A surface that mixes charged side chains with nonpolar patches poses a double problem: a binder must cover the hydrocarbon while compensating any polar group that it takes out of water. The site studied here, on a nuclear transport factor 2 family protein from an unclassified Novosphingobium, was of this kind. All structures and binding effects described below were computed, and none was measured.

Target sequence: MDLDPRLQDMLDHHEIRQLLATYCHGCDRGDEVEMAGTYAAESWDDHGPRKMEGRRFSIETVEESLRTTKVVSHQLGQSLIKVDGDRAGAETYFIATLIYPGRNGTADRLNQLGGRYVDRLVREGGEWRIRERICVREWSNSQPIEADFLAGRGFEPTRRGQEDHSYAALGLNHAGNPWLHEVTA

Starting minibinder, 66 residues: RSLLFRIMDEYYDKDYDDLDEFKAFLDEIEEDYDDMDENDKAMLDMVVEMVDDGDPIEDILMFFMV

Predicted structure:
Amino acid sequence: MDLDPRLQDMLDHHEIRQLLATYCHGCDRGDEVEMAGTYAAESWDDHGPRKMEGRRFSIETVEESLRTTKVVSHQLGQSLIKVDGDRAGAETYFIATLIYPGRNGTADRLNQLGGRYVDRLVREGGEWRIRERICVREWSNSQPIEADFLAGRGFEPTRRGQEDHSYAALGLNHAGNPWLHEVTA
Amino acid sequence: RSLLFRIMDEYYDKDYDDLDEFKAFLDEIEEDYDDMDENDKAMLDMVVEMVDDGDPIEDILMFFMV
Repeated sequence: MDLDPRLQDMLDHHEIRQLLATYCHGCDRGDEVEMAGTYAAESWDDHGPRKMEGRRFSIETVEESLRTTKVVSHQLGQSLIKVDGDRAGAETYFIATLIYPGRNGTADRLNQLGGRYVDRLVREGGEWRIRERICVREWSNSQPIEADFLAGRGFEPTRRGQEDHSYAALGLNHAGNPWLHEVTA
Repeated sequence: RSLLFRIMDEYYDKDYDDLDEFKAFLDEIEEDYDDMDENDKAMLDMVVEMVDDGDPIEDILMFFMV
């Protein structure tokens, strides 16, 4: 043990918060490899009626959102984290925003979901991973939205996929990316 | 594929003009209700209830996807 236990605890809190942000980046960019990689090899995700192994959850969710959804955006709030060696518990507030097209001439829809990720985390191969997640839904709201208010006005569009500017800025790509680890698929 | 994705595939691959056709599909799915696992039963019950309540179908399906 080369570090003061208090400093090790601070590093663990930081790494766990980065893990949770990585989950969101994978989900929001439609990157199932990145999203699935945040789960432990043996994991469970409880999204209410959708309960399954976490890497499978990631792959299925991304597959359908790429087909159905124009914008996915997670904003994480505060995390309460308790670390005990190679295990941790976390409660993290989130707001997820989705924009999806209307059908048959109807307006696009904006849906916001708020709640908490209640996580049990483990260290595998020196890296924090989600072992079990319970997604506690607390509120949601959906409404029509004015489509395309940014279109044609010079703003860079949000992108699903690795052509999004975040990949270059973060130094990410699937080939040689140090943050892409084992993925069950 | 999961039951949710069967329902999403049906809805997005077909151009529904009203809820009666989608409700008929859900009725067809319900013929197999007793053979479903508890997760699929719970999800289908909620989808049927939300459709009966008049919620937009896209909102219903997105509610369960994320």

The starting design met the target mainly through its first and fourth helices and C-terminal tail, with further contacts from helix 3. Each trial introduced mutations into the template, meaning the best design so far, and was judged against it.

Trial 1 made Phe5Asn/Asn39Gln/Met62Trp. Phe5, in helix 1, had rested against target Glu60 and Glu64, Asn39 in helix 3 against target Lys51, and Met62 in helix 4 against target Thr68 and Tyr100. The variant was predicted to bind worse. It could not be placed reliably on the target, so no contacts were available to explain the loss.

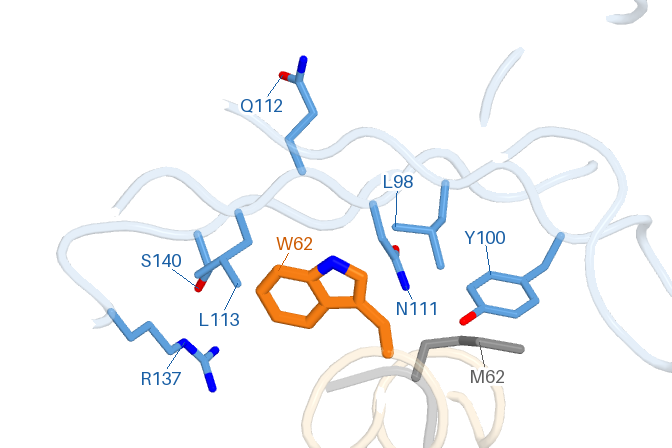
Met62Trp near target Leu98, Tyr100 and Leu113, with the old side chain gray, the new one orange and target residues blue. Each close-up shows one of several predicted models, with close polar atoms joined by dashes; the text counts only contacts that most of the models share.

Trial 2 applied Met62Ser alone, replacing the same methionine beside target Thr68 and Tyr100. The calculation favored it, and it entered the template. Ser62 hydrogen-bonded to target Tyr100 through both backbone and side chain and lay against target Asn111 and Leu113, while binder Asp59 exchanged a bond to that tyrosine for one to the asparagine. A small hydroxyl-bearing residue probably let helix 4 settle more closely.

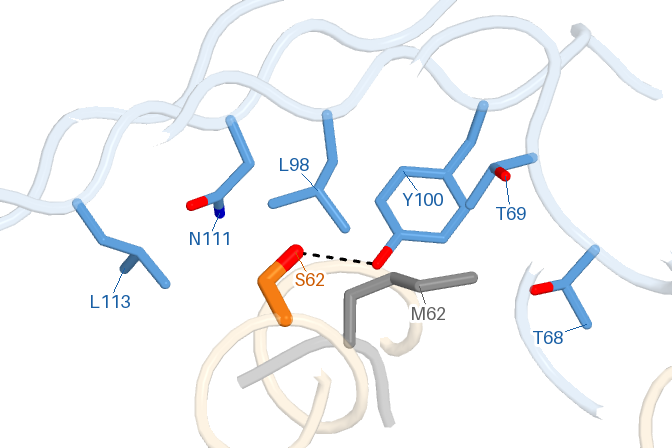
Met62Ser among target Thr68, Tyr100, Asn111 and Leu113.

Trial 3 altered helix 1 with Leu4Met/Phe5Leu/Tyr12Val. Leu4 had lacked a stable partner, Phe5 had touched target Arg50, Glu60, Thr61 and Glu64, and Tyr12 had touched target Thr68 and Arg103. The combination was predicted to bind better and was kept. Met4 reached target Arg50, Leu5 retained both glutamates, and Val12 met target Arg67. Replacing two aromatic rings may have eased the helix's fit, although no mutation could be credited separately.

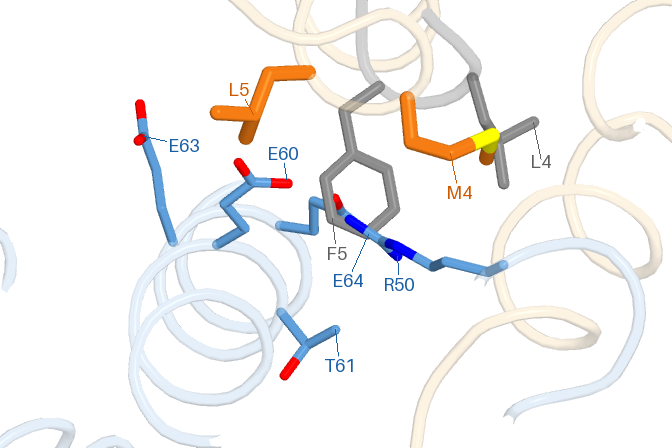
Leu4Met and Phe5Leu beside target Arg50, Glu60 and Glu64.

In trial 4, the mutations were Met8Ala/Asp17Ser/Ala42Thr/Met46Ala. Met8 in helix 1 had covered target Glu63, Glu64, Arg67 and Thr68, and loop residue Asp17 had hydrogen-bonded to target Asn104. In helix 3, Met46 and, faintly, Ala42 had touched target Pro49. Favored by the calculation, this set became the template. Thr42 hydrogen-bonded to the proline's backbone and Ala46 remained against it, whereas Ala8 kept only marginal contacts and Ser17 no persistent ones. Reduced bulk and the new bond may both have contributed.

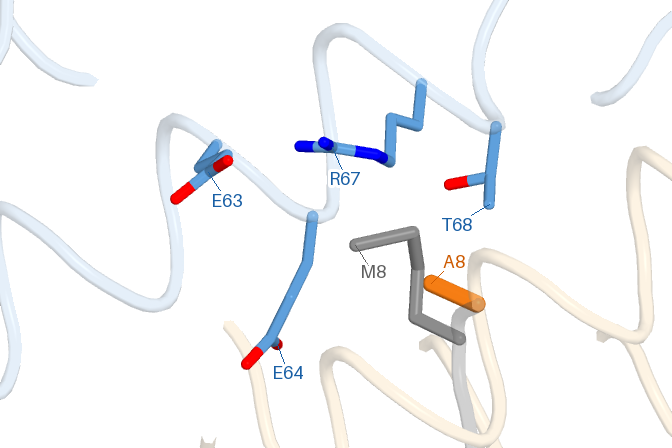
Met8Ala opposite target Glu63, Glu64, Arg67 and Thr68.

Trial 5 introduced Leu5His/Glu58Tyr/Asp59Tyr/Phe64Trp. Leu5 had adjoined target Glu63 and Glu64. In helix 4, Glu58 had contacted target Tyr100 and Arg109, Asp59 had hydrogen-bonded to target Asn111 and Ser142, and Phe64 had covered target Pro49 and Arg50. Predicted binding was far worse. Trp64 preserved its predecessor's contacts, but Tyr59 bonded to target Ser140 instead, and binder Ser62 lost its side-chain bond to target Tyr100. Three enlarged residues may have displaced the helix.

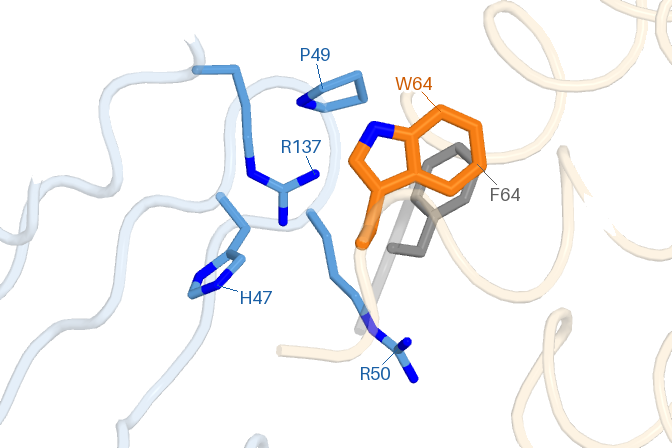
Phe64Trp near target His47, Pro49, Arg50 and Arg137.

Trial 6 tested Asp27Ala/Pro56Thr/Leu61Phe. Asp27 in helix 2 had made no regular contact, loop residue Pro56 had leaned on target Arg109, and Leu61 in helix 4 on target Thr68 and Tyr100. Predicted binding was essentially unchanged, and the template stood. Phe61 kept the same partners and Thr56 only grazed the arginine, suggesting that the larger ring added little.

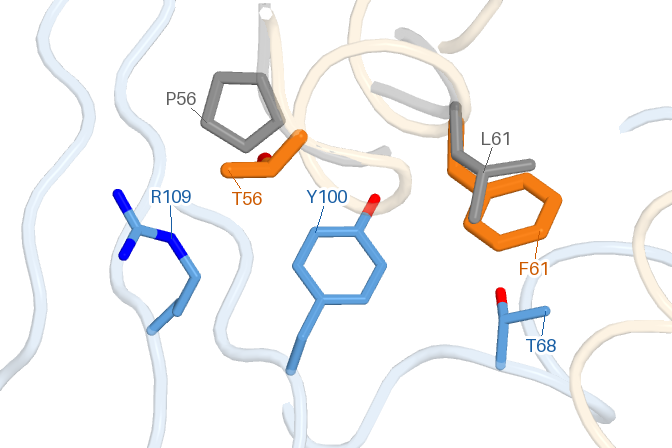
Leu61Phe and Pro56Thr with target Thr68, Tyr100 and Arg109.

Trial 7 paired Thr42Met/Val66Thr. Thr42 had bonded to the backbone of target Pro49, and the terminal Val66 had nestled among target His74, Ala96 and Leu98. The calculation disfavored the pair. Met42 touched the proline without a hydrogen bond, while Thr66 kept backbone bonds to target His47 and Tyr117 but lost contact with target His74. Either the missing bond or a hydroxyl in largely nonpolar surroundings could have been responsible.

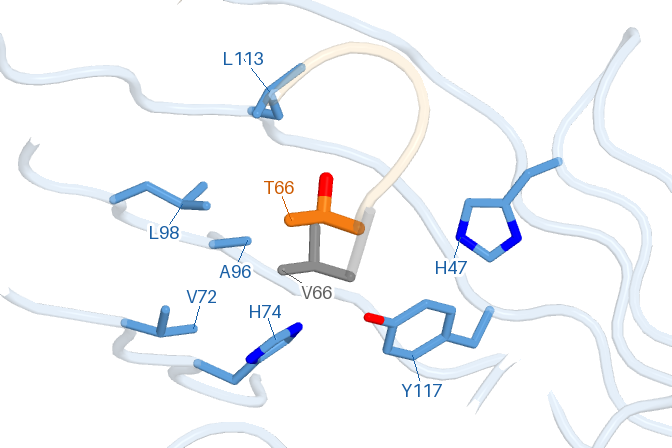
Val66Thr among target His47, His74, Ala96, Leu98 and Tyr117.

Trial 8 combined Leu5Gln/Asp9Phe/Leu61Gly/Val66Tyr. Leu5 had met target Glu63 and Glu64, Asp9 had formed a salt bridge with target Arg67, Leu61 had contacted target Thr68 and Tyr100, and Val66 had occupied the pocket at target Ala96. This design was predicted to bind far worse. The bridge vanished, Gly61 scarcely reached the target, and Tyr66 lay against target His47 and Leu113 without valine's backbone bonds. Tyrosine was perhaps too large, though glycine could also have destabilized helix 4.

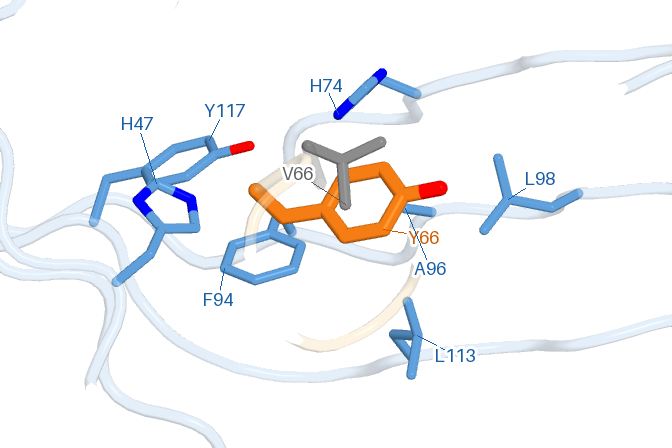
Val66Tyr among target His47, Ala96, Leu113 and Tyr117.

Tyr11Glu/Asn39Leu/Ser62Arg followed in trial 9. Tyr11 in helix 1 had touched target Thr68, Tyr100 and Arg103, Asn39 had bonded to the backbone of target Lys51, and Ser62 to target Tyr100. The variant was disfavored by the calculation. Glu11 made only glancing contacts, Leu39 lost the hydrogen bond, and Arg62 bonded to target Thr68 and Thr69 instead. This was consistent with a preference for a small residue at binder position 62, without isolating it.

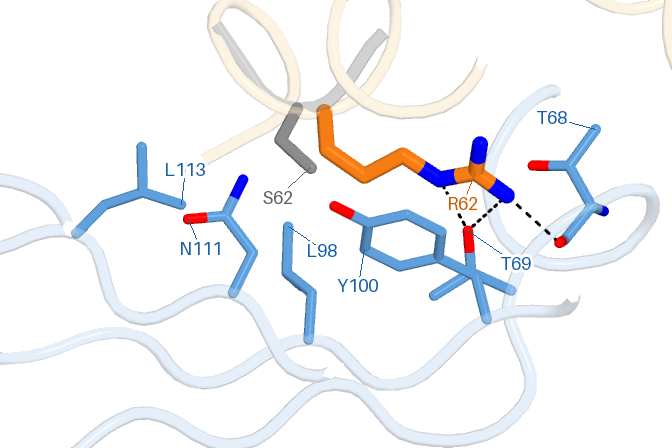
Ser62Arg beside target Thr68, Thr69, Leu98 and Tyr100.

Trial 10 changed the N-terminal region with Ser2Tyr/Met4Lys/Leu5His. Ser2 had brushed target Glu60 and Glu64, Met4 had lain along target Arg50, and Leu5 against target Glu63 and Glu64. The calculation strongly disfavored the result. Lys4 formed a salt bridge with target Glu64 but brought positive charge near the arginine, His5 made only slight contacts, and Tyr2 found no lasting partner. Repulsion and looser packing plausibly outweighed the bridge.

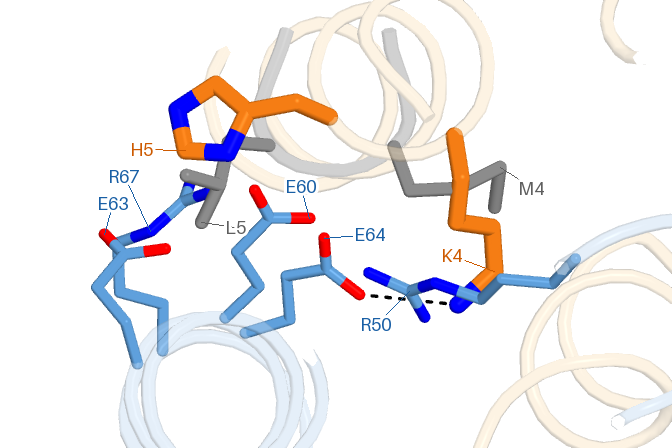
Met4Lys and Leu5His near target Arg50, Glu63 and Glu64.

Trial 11 made Ser2Gly/Met65Leu. Ser2 had been peripheral, whereas Met65 in the tail had contacted target Thr61, Glu64 and Ser65. The variant was predicted to bind about equally well and was not adopted. Leu65 traded the glutamate for target Leu98 and retained a backbone bond to target Arg137, so either aliphatic side chain appeared acceptable.

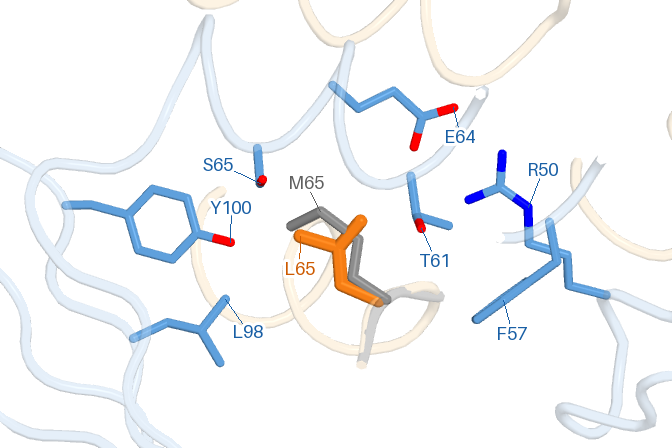
Met65Leu among target Thr61, Glu64, Ser65 and Leu98.

Trial 12 altered two loops with Tyr16Met/Pro56Thr. Tyr16 had skimmed target Arg103, and Pro56 had rested on target Arg109. The pair was predicted to bind better and was carried forward. Both new residues touched their arginines only lightly, leaving the gain unexplained locally. Elsewhere, binder Ser2 bonded to target Glu60 and binder Asp13 formed a salt bridge with target Arg67, perhaps reflecting a small repositioning. Pro56Thr had also appeared in the neutral trial 6, so its own contribution remained uncertain.

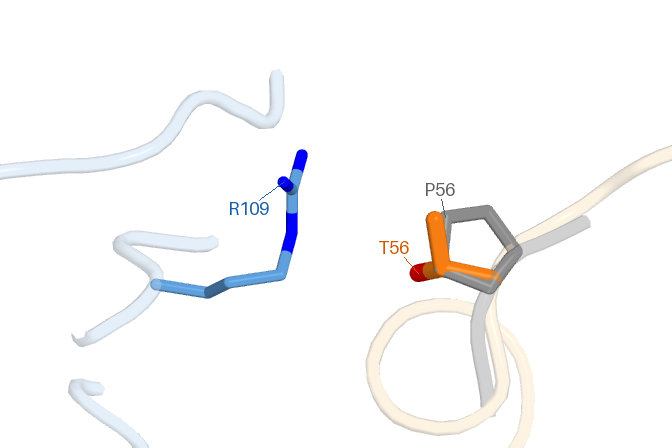
Pro56Thr beside target Arg109.

Trial 13 introduced Met4Lys/Tyr11Glu/Glu58Asp/Phe63Arg. Met4 had contacted target Arg50, Tyr11 target Thr68 and Arg103, and Glu58 target Tyr100 and Arg109, while the backbone of Phe63 in helix 4 had bonded to target Arg137. The design was predicted to bind far worse. No dependable arrangement of the complex emerged, so repulsion between the new cations and the target arginines remained conjecture.

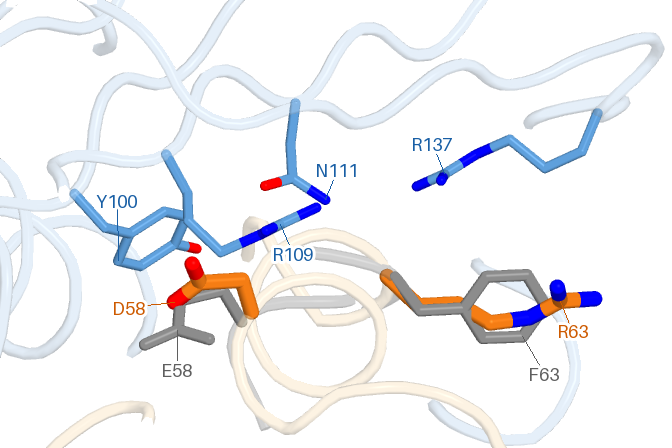
Glu58Asp and Phe63Arg, laid onto the template's pose, near target Tyr100, Arg109 and Arg137.

Trial 14 applied Met4Glu alone, at the residue lying along target Arg50. The calculation disfavored it. Glu4 still touched the arginine but formed no salt bridge, and it approached the like charge of target Glu64. Since lysine had met the converse problem in trial 10, a position flanked by opposite charges seemed best served by a neutral side chain.

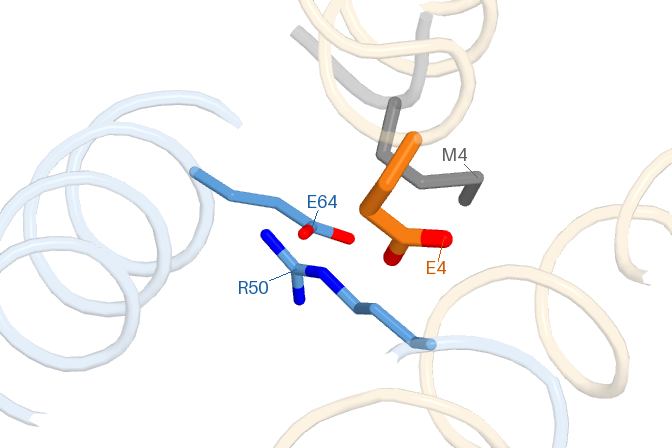
Met4Glu with target Arg50 and Glu64.

Trial 15 tested Tyr11Glu/Asp15Ser/Ala46Val. Tyr11 had lain against target Thr68 and Arg103, loop residue Asp15 had paired with that arginine and bonded to the backbone of target Asn104, and Ala46 had touched target Pro49. Binding was predicted to be worse. Glu11 gained a salt bridge to the arginine but lost the threonine, Ser15 kept almost no contact, and Val46 stayed against the proline. The new bridge apparently did not repay the lost aromatic packing and loop interactions.

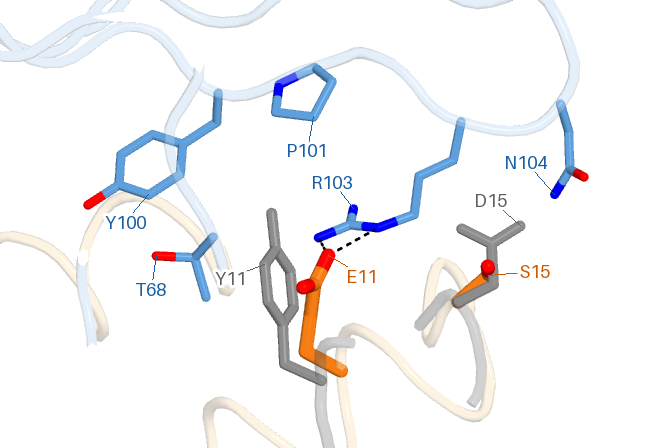
Tyr11Glu and Asp15Ser near target Thr68, Arg103 and Asn104.

The best design overall came from trial 12 and carried Leu4Met/Phe5Leu/Met8Ala/Tyr12Val/Tyr16Met/Asp17Ser/Ala42Thr/Met46Ala/Pro56Thr/Met62Ser. It was predicted to bind far better than the starting design, with a confidently modelled interface.

Final sequence: RSLMLRIADEYVDKDMSDLDEFKAFLDEIEEDYDDMDENDKTMLDAVVEMVDDGDTIEDILSFFMV

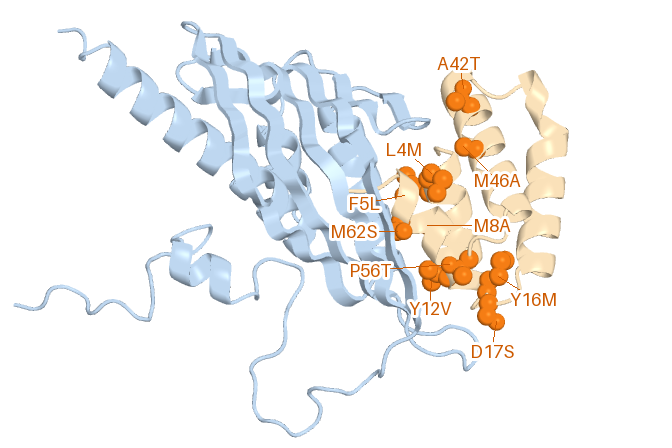
The final complex, with the target pale blue, the binder pale orange and side chains that differ from the start as orange spheres.

Taken together, the predictions favored a binder anchored by helix 4 and its tail. The clearest preference was for a small residue, serine, at position 62 beside target Tyr100. Around it, Asp59 supplied hydrogen bonds, Leu61, Phe64 and Met65 supplied nonpolar packing, and a compact Val66 sat against target His74, Ala96 and Leu98. In helix 1, the favored pattern was a neutral Met4, modest aliphatic residues at positions 5, 8 and 12, an aromatic Tyr11, and acids facing target Arg67, with nearby Asp15 facing target Arg103. Helix 3 presented small residues at positions 42 and 46 to target Pro49. The calculations argued against charge at binder position 4, glutamate at 11, bulky replacements at 58, 59 and 62, and polar or large residues at 66. Only Met62Ser and Met4Glu were tested alone, so the other preferences remained inferences from combined mutations.